The target was a DUF2442 domain-containing protein from Streptomyces.

Target sequence: MEHAPILVQRISPAGGRRVVIRIRGVDTVLGVAFSDADLIEFLRRIEIPDPDELVLGDSEVIAWQGGRPHQYE

Starting nanobody (VHH) binder, numbered sequentially: EVQVVESGGGLVQPGGSLRLSCAASGFSFTSGAFIIGWYRQAPGNQHERVAIIFARGSTNYPDSVKGRFTISRDNAKNTGYLQMNSLKSEDTAVYYCATLQILRRYKAATYWGQGTQVTVSS

Predicted structure:
């Protein structure tokens, strides 16, 4: 039961989704995304190759925890 | 195969310092995103993040160690470091180095070692 290392948490009451990296079951916050563009930028900052393909191509290394993928409100 | 080995742990008095090393082999830090993290676990506790350094050198620390611990990396040596200063008894734990590499949109790999014991005791 391996889980994706990049987690997009559920949509907050104020809008947006917290994006975290999970390593050894411990989450580290990358930022709060209000769009796919924000999520792509967070992944670009940590030099993940082709972050737009990861986000827009429904990569299995990204888990959407609650709500639907690509929705932020 | 990819291996991660921690070293540098030991017994130290309160107020002392230690430097931990995280040596990675079997791949290069230059092939994709490579994030190095230090985590610790004391008996009866869950793993706690101690420090993360991202590929571009930005860092993240919890308040419990901020100002006392410094993470760094030497990409040419495939090695990460954790400098621990002003050590306290509550820093006593097994320290683990973990790495995360994301090479392509469908590949992510996490590696971690067996840990190194740090004991802070008067």
């Amino acid at each position: 039961m391996e889980h994706a290392p990049i987690l997009v948490q559920r949509i907050s009451p104020a809008g947006g989704r917290r994006v975290v990296i999970r390593i050894r079951g411990v989450d580290t916050v990358l930022g709060v995304a209000f769009s796919d563009a924000d999520l792509i930028e967070f992944l670009r900052r940590i030099e993940i190759p082709d972050p737009d393909e990861l986000v827009l191509g429904d990569s299995e290394v990204i888990a959407w925890q609650g709500g639907r993928p690509h929705q932020y409100e | 195969e990819v291996q991660v080995v921690e070293s540098g742990g030991g017994l130290v008095q309160p107020g002392g310092s230690l430097r931990l090393s995280c040596a990675a082999s079997g791949f290069s830090f230059t092939s994709g995103a490579f994030i190095i993290g230090w985590y610790r676990q004391a008996p009866g506790n869950q793993h706690e993040r101690v420090a993360i350094i991202f590929a571009r050198g930005s860092t993240n620390y919890p308040d419990s160690v901020k100002g006392r611990f410094t993470i760094s990396r030497d990409n040419a040596k495939n090695t990460g470091y954790l400098q621990m200063n002003s050590l306290k008894s509550e820093d006593t734990a097994v320290y683990y180095c973990a790495t995360l590499q994301i090479l392509r949109r469908y590949k992510a790999a996490t590696y971690w070692g067996q840990g190194t014991q740090v004991t802070v005791s008067s």

No experiment underlies the structures or binding outcomes described here; all are computed predictions.

The first candidate carried the binder mutations L103A/R105L/Y106F, and predicted affinity was essentially unchanged. In CDR3, Y106 had rested against target S59, while F106 also reached target E53 and L54. A103 only grazed target P49, and position 105 made no steady contact with either side chain. The starting sequence remained the working design.

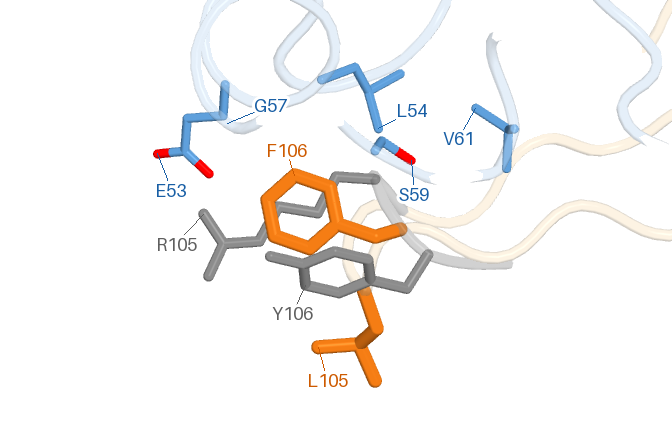
Y106F and R105L with target E53, L54 and S59; close-ups show old side chains in gray, new ones in orange and target residues in blue. Here and below, any dashes link polar atoms that lie close in one sampled model; the discussion ignores those that don't recur across predictions.

With R56S/Y106H, predicted affinity increased. R56 in CDR2 had contacted target E47, whereas the smaller serine fitted against both I46 and E47, possibly because it could approach more closely. H106 only brushed target S59 and V61, and binder L100 lost contact with target I21. The two contributions could not be separated here, and both mutations were carried forward.

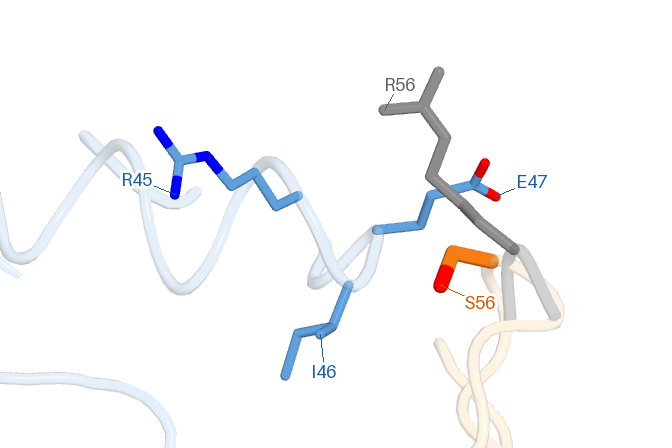
R56S with target R45, I46 and E47.

The predicted effect of A33G/T110E was positive. In CDR3, T110 had scarcely reached target I23; the longer glutamate lay against it and hydrogen-bonded to the backbone of target R24. In CDR1, glycine loosened the contact that A33 had made with target I48, while binder I102 gained one with target P5. The new hydrogen bond may have outweighed the lost methyl group. Both mutations entered the working design.

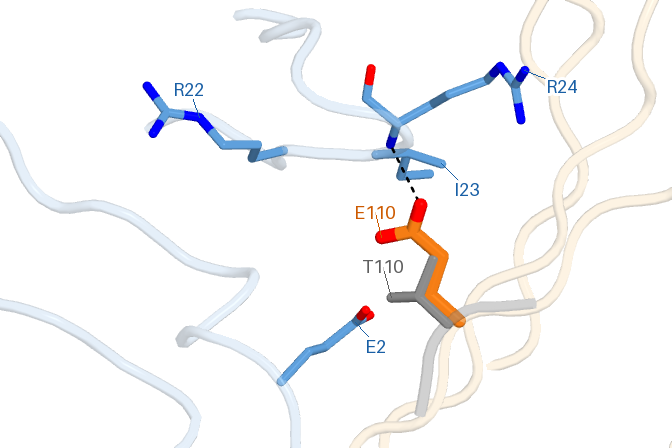
T110E with target R22, I23 and R24.

I102N/R105K/E110D was predicted to be severely damaging and was discarded. The complex could not be modelled reliably, so the new contacts were unknown. I102 had sat against the nonpolar target residues P5, I6 and I48, E110 had bonded to the target backbone, and R105 had only skimmed target L54. A polar asparagine in a hydrophobic patch and an aspartate too short for the bond were both plausible causes.

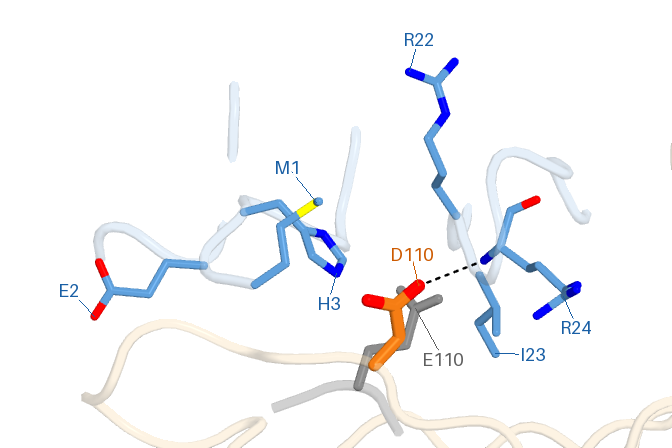
E110D with target E2, I23 and R24.

For G32R/S56F, predicted affinity was lower. S56 in the working design hydrogen-bonded to the backbone of target R45. Phenylalanine, which has no hydroxyl, leaned on target R45 and E47 but lost that bond and the I46 contact. Closer contact between R32 in CDR1 and target P49 apparently did not compensate, and neither mutation was kept.

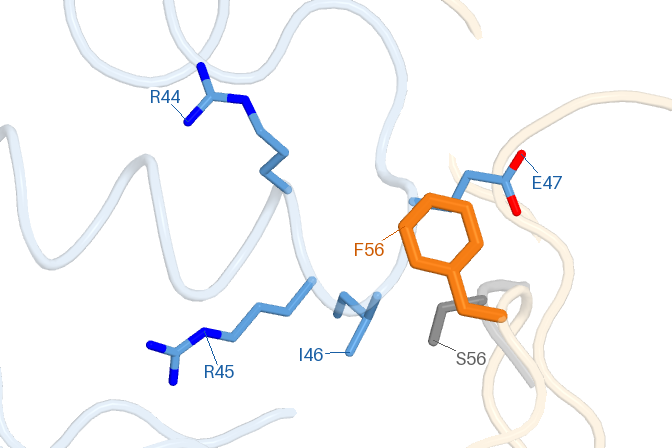
S56F with target R45, I46 and E47.

L103T/E110L was predicted to be tolerated, and the working design stayed as it was. Leucine lost the hydrogen bond to target R24 and most of the contact with I23, and binder I35 and Y39 lost their respective contacts with target I23 and R24. T103 added only a faint touch on target P49. The contacts did not explain why these losses cost so little.

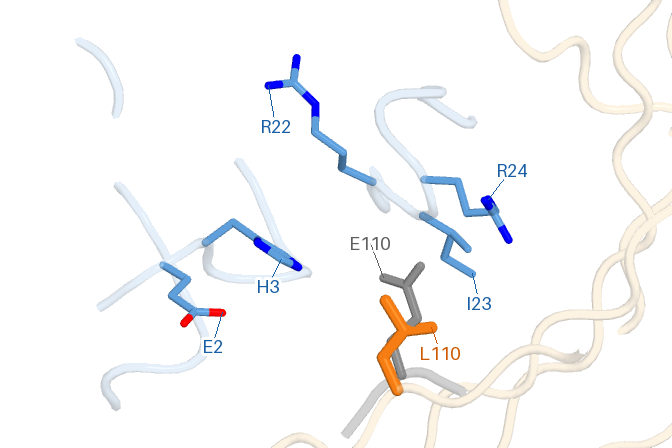
E110L with target R22, I23 and R24.

The candidate G32W/L103R had a neutral predicted effect and was not adopted. Tryptophan settled against target P49, which glycine had only grazed, and R103 just reached the same proline. Extra bulk beside this target loop seemed to offer little.

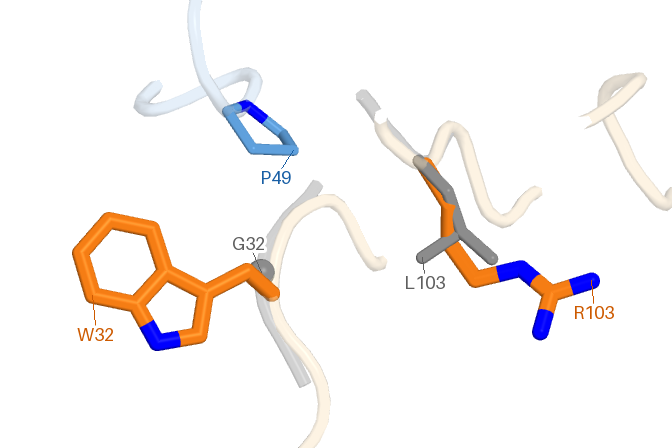
G32W and L103R with target P49.

With S56R alone, predicted affinity decreased. Arginine kept the contact with target E47 and formed a backbone hydrogen bond to it, but gave up the bond to the R45 backbone and the contact with I46. Binder L100 regained target I21 without offsetting the change. This reversion suggested that serine had contributed to the earlier R56S/Y106H gain, and S56 was retained.

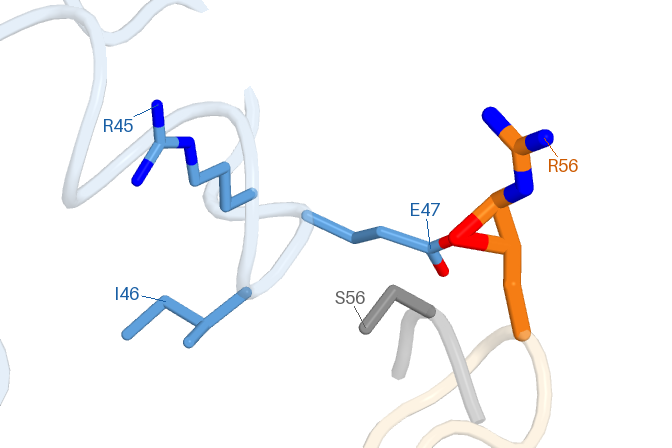
S56R with target R45, I46 and E47.

E110V had a negative predicted effect, so glutamate stayed. The short, branched valine hardly reached target I23, and its side chain could not hydrogen-bond to the R24 backbone. This pointed to a role for glutamate's reach and polarity, although the tolerated L103T/E110L candidate indicated that the bond was not indispensable.

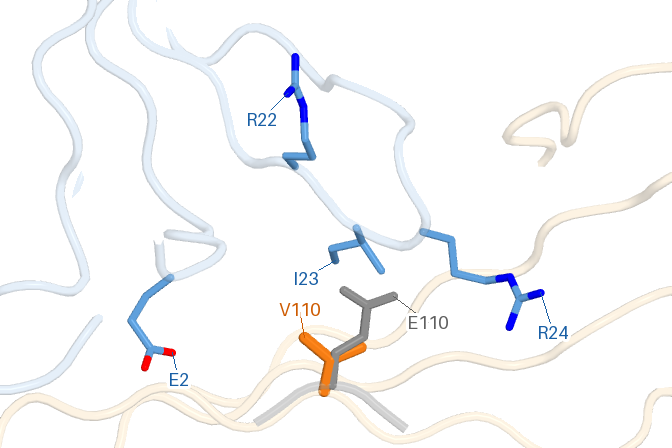
E110V with target R22, I23 and R24.

A98I, at the base of CDR3, lowered predicted affinity and was dropped. Alanine had lightly touched target I23, and isoleucine pressed against both I23 and R24. However, binder I35 lost target I23, and the framework residues Y39 and Y96 lost target R24. The larger side chain probably crowded a site that its neighbours already filled.

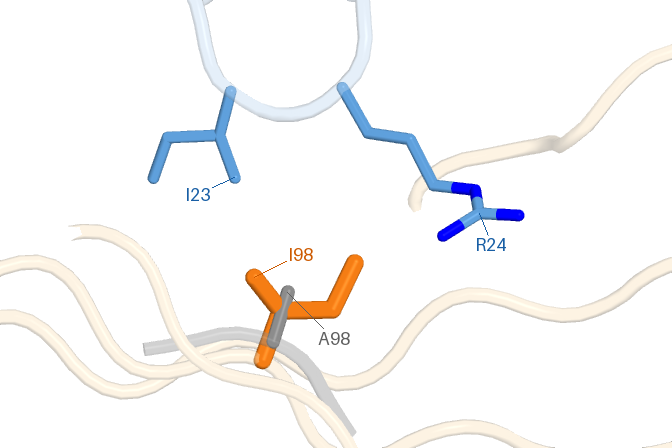
A98I with target I23 and R24.

G33A/N60D/L103T was predicted to be advantageous. The restored methyl group of A33 met the hydrophobic target I48, D60 in CDR2 touched target T28 less than asparagine had, and T103 brushed target P49. Elsewhere, binder H106 gained a hydrogen bond to the P49 backbone and contact with target D50. A better fit along this target loop was a possible explanation, though no single mutation could be credited. All three were carried forward.

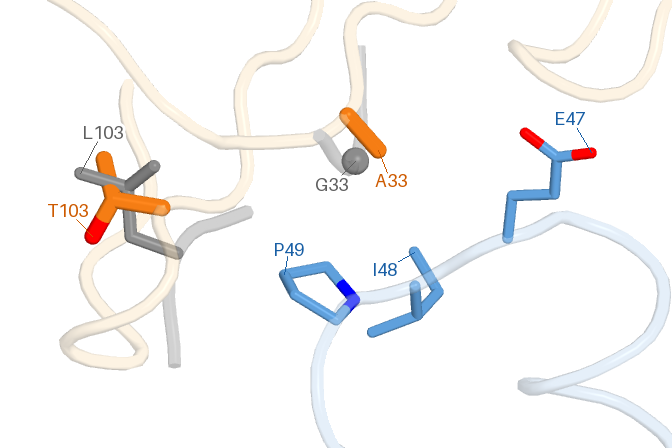
G33A and L103T with target E47, I48 and P49.

Predicted affinity stayed about the same with S58I. This CDR2 position exchanged a marginal contact with target I46 for a fuller one with R45 in the same helix. There appeared to be room for the larger side chain but little to gain, and the working design kept serine.

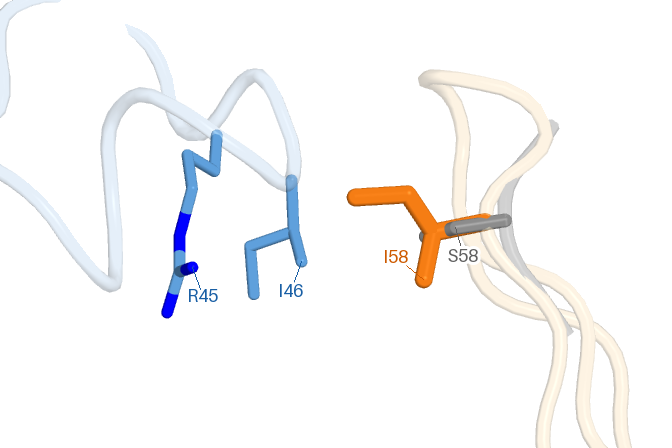
S58I with target R45 and I46.

For S56L/R104S, the predicted effect was negative. Like phenylalanine, leucine lay against target R45 and E47 without serine's hydrogen bond or I46 contact. In CDR3, R104 had rested on target P49, whereas S104 only skimmed it, and binder H106 lost its interactions with target P49, D50 and E53. Either mutation could have been responsible, and both were set aside.

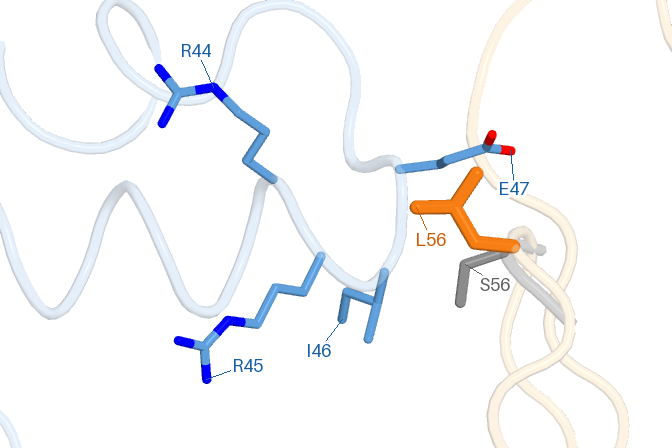
S56L with target R45, I46 and E47.

A33L/T103K was predicted to be damaging and was not retained. Leucine contacted target E47 instead of I48, and K103 had no steady partner. Binder R104 lost target P49, while H106 exchanged its interactions with target P49 and D50 for contact with S59. Leucine may have been too large for the space beside I48, although its effect was not isolated.

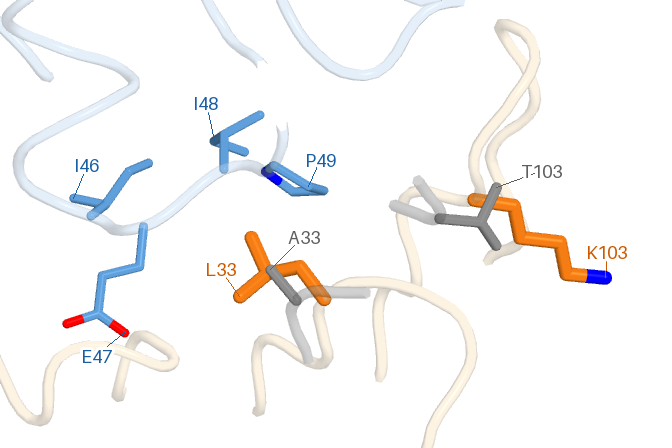
A33L and T103K with target E47, I48 and P49.

With F34V, predicted affinity was much higher, and the mutation was kept. Neither side chain at this CDR1 position made steady contact with the target. Binder A108 gained contact with target V61, and the hydrogen bond from framework H47 to target R24 shifted to that residue's backbone. These small changes did not explain so large an effect; an indirect influence on the shape of the binder's loops was one possibility.

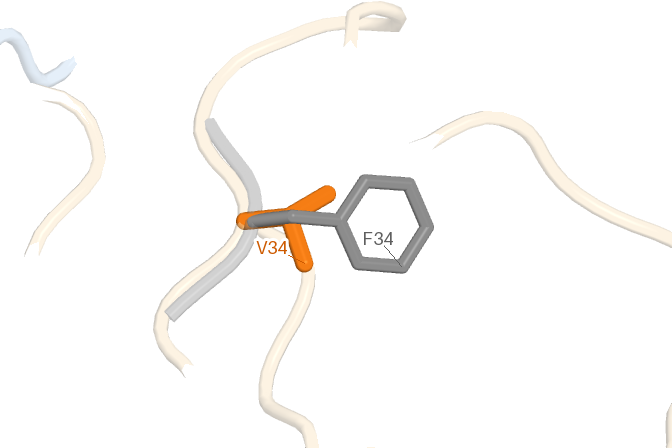
F34V, with no target residue close enough to be drawn.

K107Y left predicted affinity about level. K107 in CDR3 had formed a salt bridge with target E60, whereas tyrosine only grazed target V61. The salt bridge therefore seemed to contribute little, as is common for charge pairs that compete with water. The working design kept lysine.

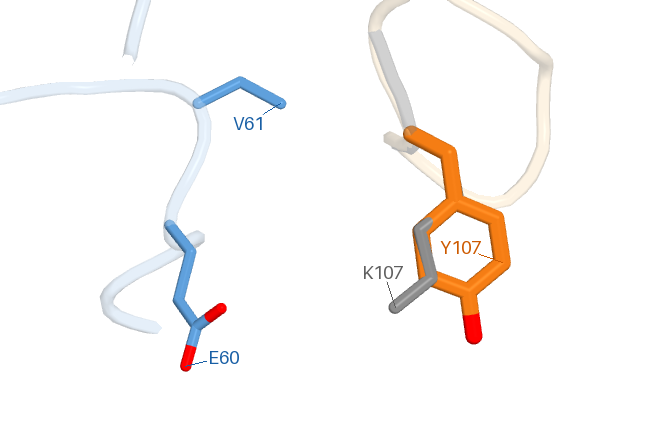
K107Y with target E60 and V61.

The best design overall was the F34V candidate, which differed from the start by F34V/R56S/N60D/L103T/Y106H/T110E. Its predicted affinity was much higher than that of the start, and its interface was modelled with confidence.

Final sequence: EVQVVESGGGLVQPGGSLRLSCAASGFSFTSGAVIIGWYRQAPGNQHERVAIIFASGSTDYPDSVKGRFTISRDNAKNTGYLQMNSLKSEDTAVYYCATLQITRRHKAAEYWGQGTQVTVSS

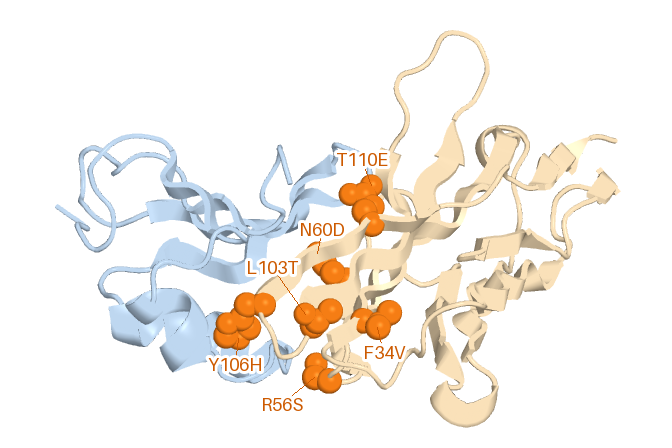
The final complex, with the target in pale blue, the binder in pale orange and side chains that differ from the start as orange spheres.

Overall, the predictions favored a binder that covered the target's nonpolar residues and hydrogen-bonded to the backbone nearby. Target I23 and R24 were surrounded by binder I35, H47, A98 and E110 and the aromatic Y39, Y96 and W112. The hydrophobic L100, I102 and A108 of CDR3 together covered target P5, I6, I23, I48 and V61, while binder R49, I52 and F54 lay along target T28, L30 and I46. Most of these binder positions were never varied, so their roles rested on the modelled contacts alone.

Among the varied binder positions, the predictions favored a small hydrogen-bonding serine at 56, alanine over isoleucine at 98, glutamate over valine at 110 and, strongly, valine over phenylalanine at 34, outside the direct interface. A33 beside target I48 and H106 against the backbone of target P49 and D50 also fitted, but were tested only in combination. Positions 32, 58, 103, 105 and 107 accepted at least some substitutions with little predicted effect. The changes to avoid were larger side chains at 56 and 98, valine at 110, probably leucine at 33, and the combination that made 102 polar while shortening 110.